Client: What is the target?

Consultant: It is limonene-1,2-epoxide hydrolase, a bacterial enzyme.

Client: Here is its sequence: MSVQEQIVYEVLEMWTRGQEETIQTWRDHCLPDFIWWNSGRGAVIGLEASIKKIEGMHEHLHFSYLKVPVKNFVSVGNVVIVERIDELYLEDGSLLQAVPVVGVVEFEGEKIKEWRDYCDDWVLKRQLQQKQ
And here is the starting nanobody: EVQLQESGGGLVQAGGSLRLSCAASGRLFKGLILGWFRQAPGKEREFVAEIDWSDGSTYYADSVKGRFTISRDNAKNTVYLQMNSLKPEDTAVYYCAAYFRVSPDHPYWGQGTQVTVSS

The predicted pose of the binder on its target:
Amino acid sequence: MSVQEQIVYEVLEMWTRGQEETIQTWRDHCLPDFIWWNSGRGAVIGLEASIKKIEGMHEHLHFSYLKVPVKNFVSVGNVVIVERIDELYLEDGSLLQAVPVVGVVEFEGEKIKEWRDYCDDWVLKRQLQQKQ
Amino acid sequence: EVQLQESGGGLVQAGGSLRLSCAASGRLFKGLILGWFRQAPGKEREFVAEIDWSDGSTYYADSVKGRFTISRDNAKNTVYLQMNSLKPEDTAVYYCAAYFRVSPDHPYWGQGTQVTVSS
């Protein structure tokens, strides 16, 4: 397991632990000009802008915690590709939503330059509409 | 790249003790779990104990609770399994493993160390 691979796993793992752990992990491993791209939503440019977006997501999504089971994981050069499911749970432990995601993570050395998450835009839009 | 090297296995009489070591080469990151698994002849590999490298939290299989203790030395990049009150049923090859909770089905394995408990 390479350093780049461990960093991707750490980011996913800390995401399951909560917002504060997620933000700290992004500060630890992402470049200041980090790009966070999501299919259907486009790019967020800059680490601080991306952190603000994470904070906004917790205000708009009605879930208590998440799990991120990894299905497939591969690296090529300075790119790590991770196939996972983002599983959103309510406080009582029931599954609210399961979103299949393929993440493409580009590194510059040991720092994350860009993280692109590809998922079905219709699934994400349906989840947001259900919250209204 | 992380590599795992087990040591400390051997022959011991029932009721005896052994301490296994797992030395990790390379940098270990937050969320990494180091664990011990064992495989007896003709059986599937089974979980024994695990420790979260960063916060030190532990978890044990029911069959070893109260007899085995997992611990870590972060300065040496090493995890230990203290095995007390050993039984012939504990005879197995013991493997160190590294994994993340998000990907528990894809552990990185050491080579294994033989533990033999004679009656």
Where does it sit?

Consultant: Mainly against the target's N-terminal helices and a loop around its Val70. Numbering runs sequentially along each chain, without an antibody scheme. Every structure and binding outcome here comes from computation, not measurement.

Client: Would leucine in place of Phe29, with isoleucine in place of Val102, tighten or loosen the grip?

Consultant: Loosen it greatly, the prediction says, leaving no reliable pose. In CDR1, Phe29 rests against target Val3, Gln6, Ile7, Glu10 and His29. In CDR3, Val102 nestles among target Tyr9, Leu12, Glu13, Val68 and Val70. Both fits may depend on shape, but either mutation could be responsible.

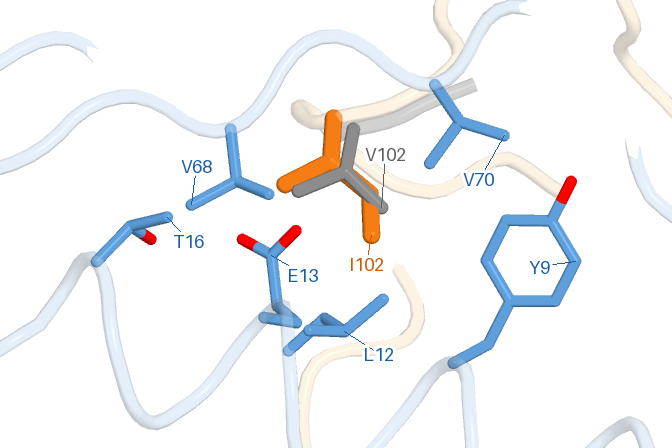
Isoleucine in place of Val102 near target Leu12, Val68 and Val70, with the old side chain gray, the new one orange and target residues blue. Throughout, dashed lines are the polar contacts of just the one model drawn; the text follows the consensus of the predictions, so the two can differ.

Client: Give a verdict on histidine in place of Leu28 and valine in place of Phe29: tighter, looser or the same?

Consultant: Looser, as modelled. Leu28 only grazes target Gln6, and histidine makes no lasting contact. Val29 keeps target Gln6 and Glu10 but loses Val3, Ile7 and His29, probably for lack of reach. The binder's Lys30 gains packing on target Met14, apparently too little to compensate.

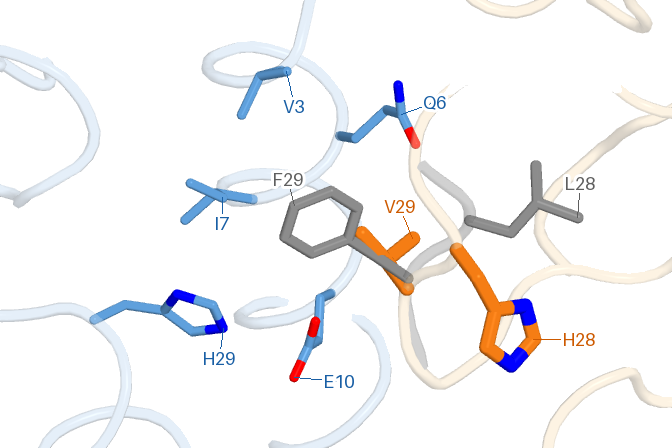
Valine in place of Phe29 and histidine in place of Leu28, near target Gln6, Ile7 and Glu10.

Client: I'm tempted to drop threonine in place of both Leu28 and Val102. Would I miss a better binder?

Consultant: No, drop it; predicted binding falls sharply, with no dependable placement. Threonine resembles valine in shape but brings a hydroxyl to a largely greasy spot, which may matter more than losing the peripheral Leu28.

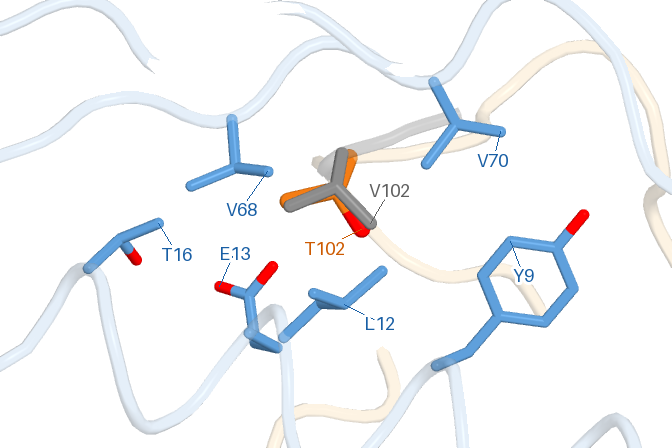
Threonine in place of Val102, near target Leu12, Val68 and Val70.

Client: Would phenylalanine in place of Leu32, with isoleucine in place of Phe100, strengthen or weaken the hold?

Consultant: Weaken it severely in the model, which cannot settle on a pose. CDR3's Phe100 lies against target Met1 and Tyr9, while CDR1's Leu32 only skims the target. Losing a flat ring or crowding CDR1 could explain it.

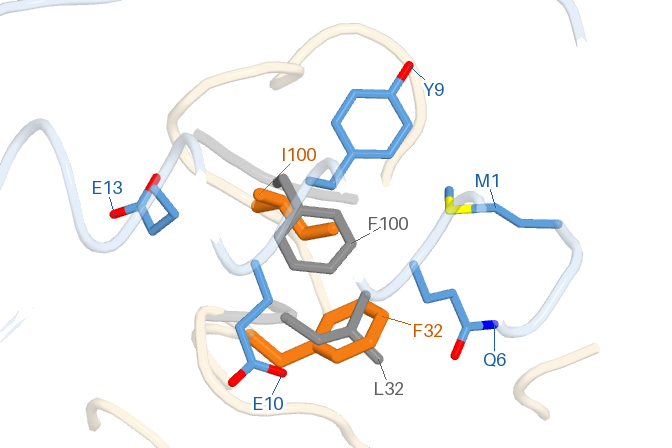
Isoleucine in place of Phe100 and phenylalanine in place of Leu32, near target Met1, Gln6 and Tyr9.

Client: Your verdict on serine in place of Gly31 and methionine in place of Arg101?

Consultant: Much looser, by prediction, and the docking becomes uncertain. Methionine cannot reproduce Arg101's salt bridge to target Glu13. Gly31 sits close to target Glu13, Met14 and Arg17, where even serine may lack room.

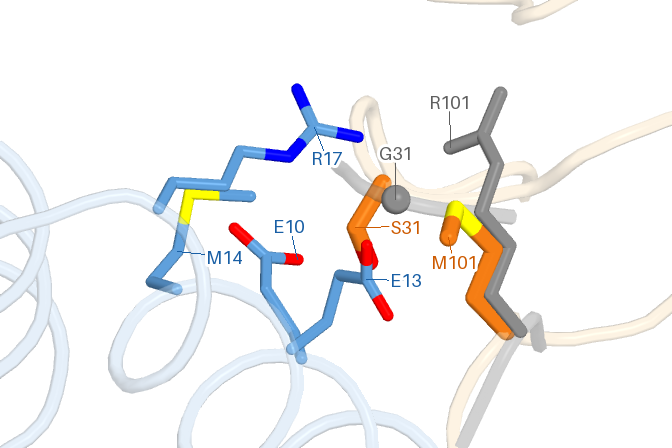
Serine in place of Gly31 and methionine in place of Arg101, near target Glu13, Met14 and Arg17.

Client: Can I skip aspartate in place of Arg27, with isoleucine in place of Val102?

Consultant: Yes; expected binding is far weaker, without a credible pose. CDR1's Arg27 forms a salt bridge with target Glu110, which aspartate would presumably repel. The larger isoleucine may also disturb Val102's backbone hydrogen bond with target Val70.

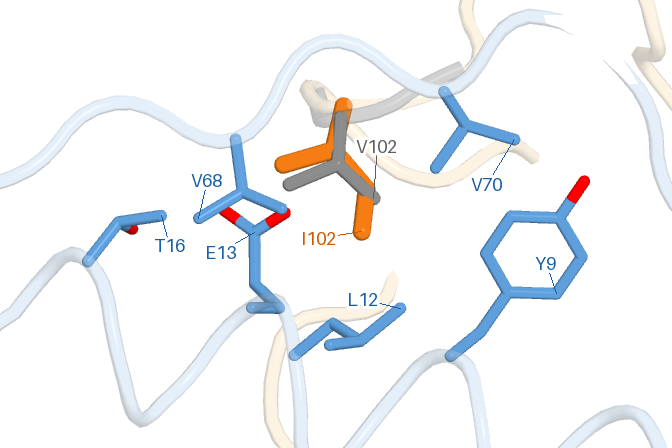
Isoleucine in place of Val102, near target Tyr9, Glu13 and Val70.

Client: Would histidine in place of both Phe29 and Arg101, plus arginine in place of Val102, tighten or loosen things?

Consultant: Loosen them greatly; no convincing complex is predicted. Two hydrophobic contact residues turn polar, and the bridge to target Glu13 loses its arginine. Any of these could suffice.

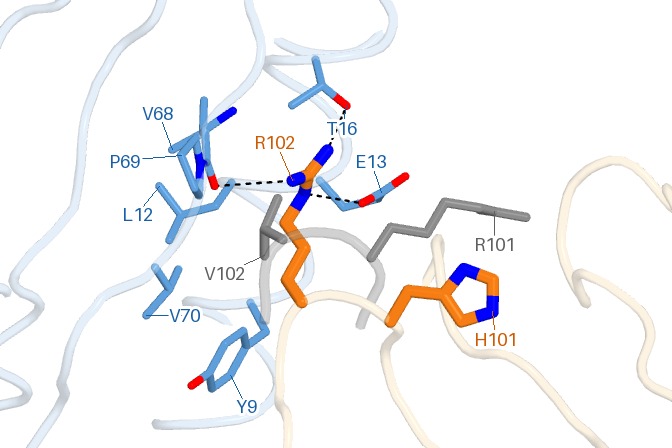
Arginine in place of Val102 and histidine in place of Arg101, near target Leu12, Glu13 and Val70.

Client: How do you judge arginine in place of Lys30, methionine in place of Leu34 and aspartate in place of Ser103?

Consultant: Tighter, as computed, so all three carry forward as the best design so far. Arg30 keeps lysine's salt bridge to target Asp28, adding one to Glu10 and a hydrogen bond to Thr25. Its broad charged tip plausibly suits this acidic patch, though its effect isn't isolated. CDR3's Asp103, like serine, hydrogen-bonds to target Tyr9 and packs there and on Val70. Position 34 stays out of contact, and the binder's Tyr108 loses its packing on target Met1.

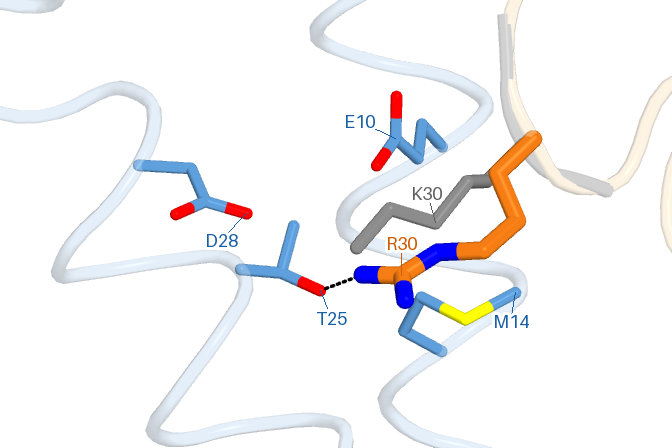
Arginine in place of Lys30, near target Glu10, Thr25 and Asp28.

Client: I'm tempted to drop glutamine in place of Asp52, with glycine in place of Asp55. Would I miss anything?

Consultant: Yes, keep it; predicted binding improves, and both CDR2 mutations carry forward. Gln52 trades a salt bridge with target Arg17 for packing against it, and Gly55 gives up a faint contact there. Meanwhile, the binder's Arg30 gains a bridge to target Glu21, and both it and Gly31 gain backbone hydrogen bonds to target Glu10. Some contacts with target Met1, Val3 and Gln6 go. The benefit may come from this reseating.

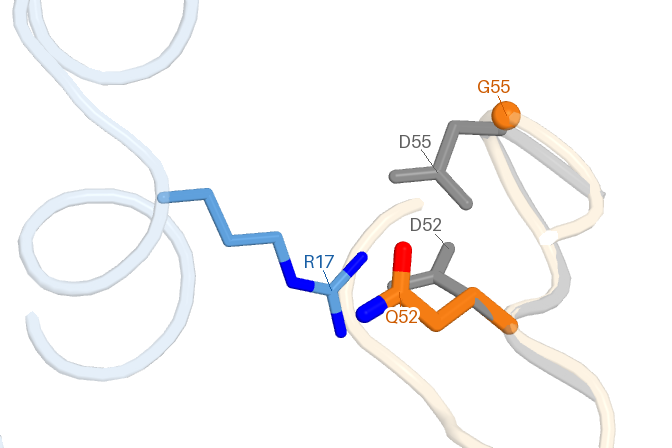
Glutamine in place of Asp52 and glycine in place of Asp55 near target Arg17, with the old binder laid onto the new pose.

Client: Would tyrosine in place of Arg30, phenylalanine in place of Ile33 and proline in place of Asp103 help or hurt the grip?

Consultant: Hurt it badly, the model suggests, with no trustworthy pose. Tyrosine cannot form the salt bridge to target Glu21, and proline lacks a polar side chain for target Tyr9. Ile33 only brushes target Glu13 and Arg17, so its role is unclear.

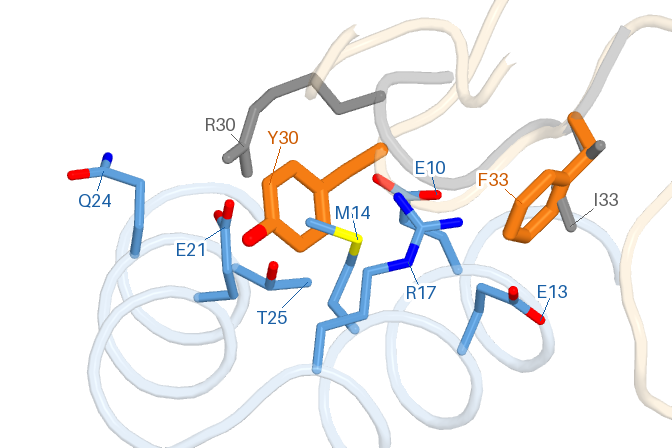
Tyrosine in place of Arg30 and phenylalanine in place of Ile33, overlaid on the earlier pose near target Glu13, Arg17 and Glu21.

Client: Give a verdict on glutamine in place of Arg27, threonine in place of Arg30 and aspartate in place of Gly31.

Consultant: Far looser in prediction, with placement left uncertain. CDR1 loses the charges that pair with target Glu110 and Glu21 and gains an acid near target Glu10, probably a poor match for this surface.

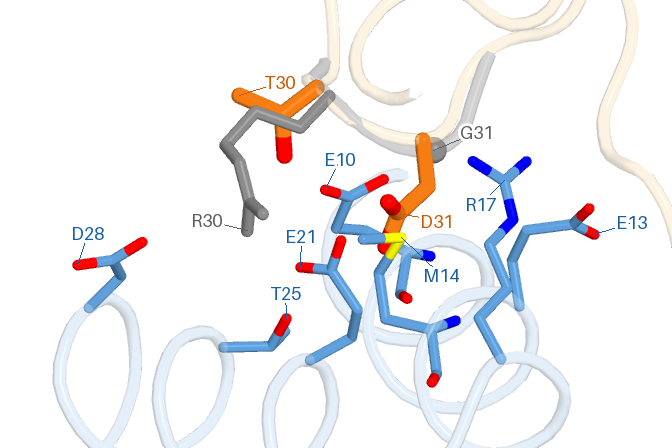
Threonine in place of Arg30 and aspartate in place of Gly31, overlaid on the earlier pose near target Glu10 and Glu21.

Client: Could I omit arginine in place of Ser54, proline in place of Phe100 and phenylalanine in place of Tyr108?

Consultant: Yes; computed binding drops steeply and no firm pose emerges. Phe100 now covers target Tyr9, Glu10 and Glu13, which proline probably cannot do. Arg54 might also repel target Arg17. Tyr108 has little contact to lose.

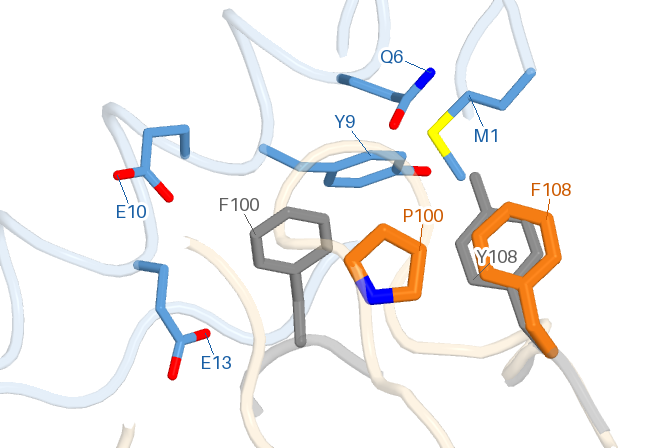
Proline in place of Phe100 and phenylalanine in place of Tyr108, overlaid on the earlier pose near target Met1, Tyr9 and Glu13.

Client: Would glutamate in place of Arg27, tryptophan in place of Phe29 and glutamine in place of Tyr108 tighten or loosen the grip?

Consultant: Loosen it greatly, as modelled. Glu27 loses the bridge to target Glu110, plausibly through repulsion. Trp29 hydrogen-bonds to target Gln6 and keeps most of phenylalanine's packing, but misses target His29. Gln108 makes no lasting contact, and the binder's Arg30 lets go of target Glu21.

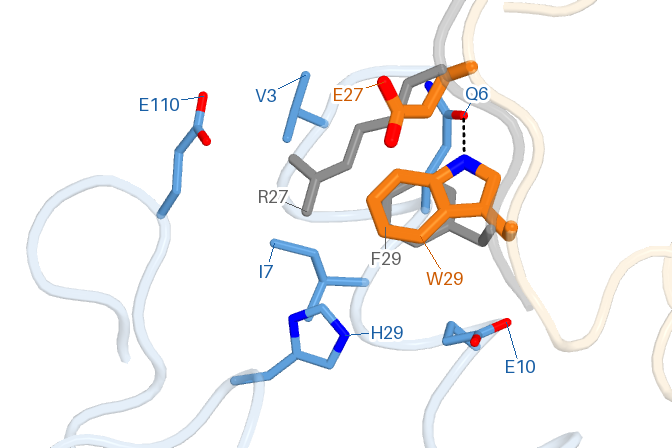
Tryptophan in place of Phe29 and glutamate in place of Arg27, near target Gln6, His29 and Glu110.

Client: Your call on arginine in place of Phe29, glycine in place of Arg30 and isoleucine in place of Val102?

Consultant: Much looser, by prediction, with no settled docking. The ring against target Ile7 and the charge facing target Glu21 both disappear. Isoleucine at 102 again accompanies a large loss, though never alone.

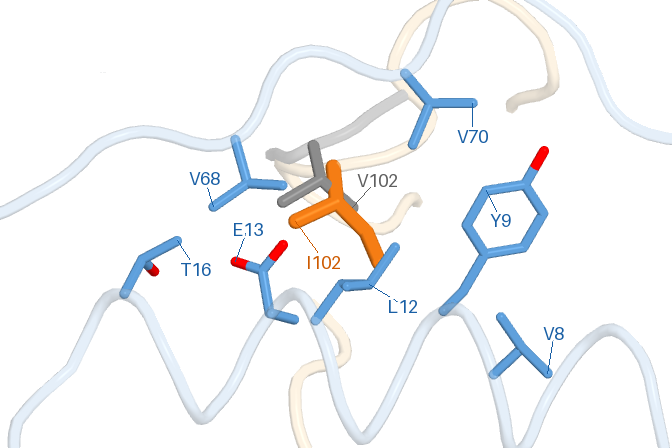
Isoleucine in place of Val102, overlaid on the earlier pose near target Leu12, Val68 and Val70.

Client: Would dropping lysine in place of Gly31, with asparagine in place of Tyr108, cost me a better binder?

Consultant: No; binding is expected to fall heavily, and the pose is unreliable. Gly31 makes backbone hydrogen bonds with target Glu10 and Arg17, so there may be no space for a side chain. Tyr108's slight contact makes it the less likely cause.

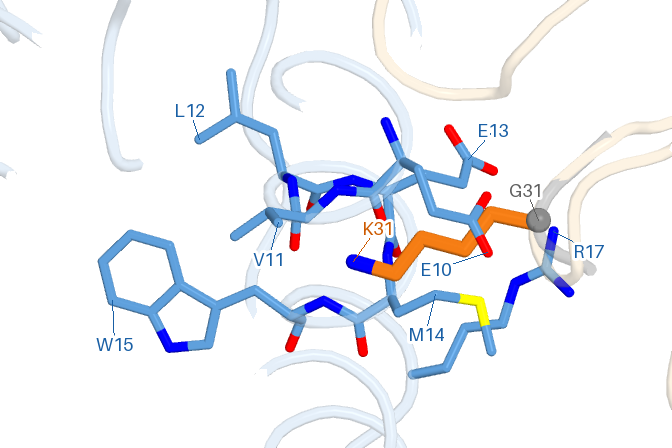
Lysine in place of Gly31, overlaid on the earlier pose near target Glu10, Met14 and Arg17.

Client: Would isoleucine in place of Leu32, with alanine in place of Pro107, strengthen or weaken the hold?

Consultant: Strengthen it, the prediction says, so both carry forward. Position 32 stays marginal, brushing target Glu10 but no longer Arg17, and 107 stays out of contact. However, the binder's His106 now packs on target Phe73. Removing the neighbouring proline may let CDR3 adjust, though direct contacts cannot confirm that.

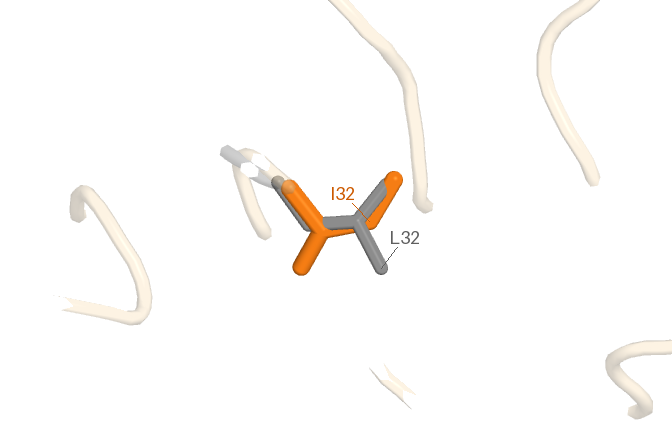
Isoleucine in place of Leu32, with no target residue close enough to draw.

Client: And your verdict on histidine in place of Phe100 and tryptophan in place of Asp103?

Consultant: Far looser, as computed, without a believable pose. Histidine offers a smaller, more polar ring to target Met1, Tyr9, Glu10 and Glu13. Tryptophan may be too bulky where Asp103 meets target Tyr9 and Val70.

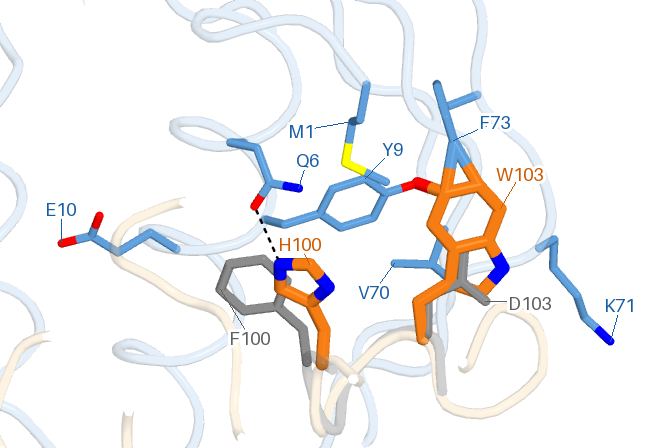
Histidine in place of Phe100 and tryptophan in place of Asp103, near target Met1, Tyr9 and Val70.

Client: Which design comes out best overall?

Consultant: The one with Arg30, Ile32, Met34, Gln52, Gly55, Asp103 and Ala107. Its modelled interface is confident, and its predicted binding is far better than the starting design's.
Its sequence is: EVQLQESGGGLVQAGGSLRLSCAASGRLFRGIIMGWFRQAPGKEREFVAEIQWSGGSTYYADSVKGRFTISRDNAKNTVYLQMNSLKPEDTAVYYCAAYFRVDPDHAYWGQGTQVTVSS

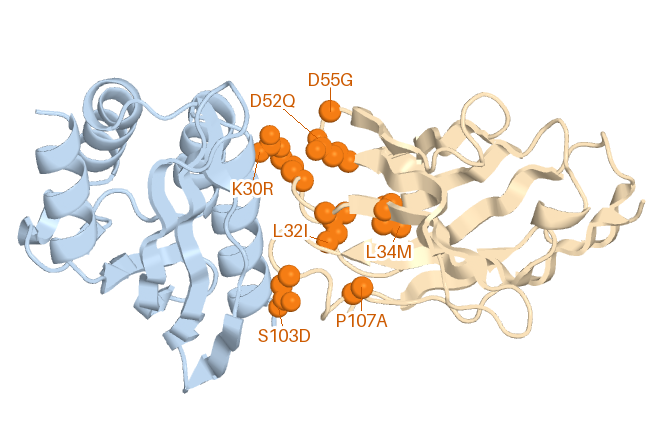
The whole final complex, with the target pale blue, the binder pale orange and side chains that differ from the start as orange spheres.

Client: What does this target want from a binder?

Consultant: In CDR1, the predictions favor arginine at 27 for target Glu110, and at 30 for target Glu21 and Asp28. They favor phenylalanine at 29 against target Gln6, Ile7, Glu10 and His29, and glycine at 31 for a close backbone approach. In CDR2, neutral Gln52 can pack on target Arg17 without a salt bridge.

In CDR3, they favor phenylalanine at 100 over target Tyr9, arginine at 101 beside target Glu13, and valine at 102 against target Leu12, Val68 and Val70. Position 103 suits a small hydrogen-bonding side chain for target Tyr9, and His106 adds packing on target Phe73.

They argue against acids at 27, side chains at 31, losing the charge at 30, and replacing Phe29, Phe100 or Val102, even conservatively. Since every trial combines mutations, each of these preferences remains an inference.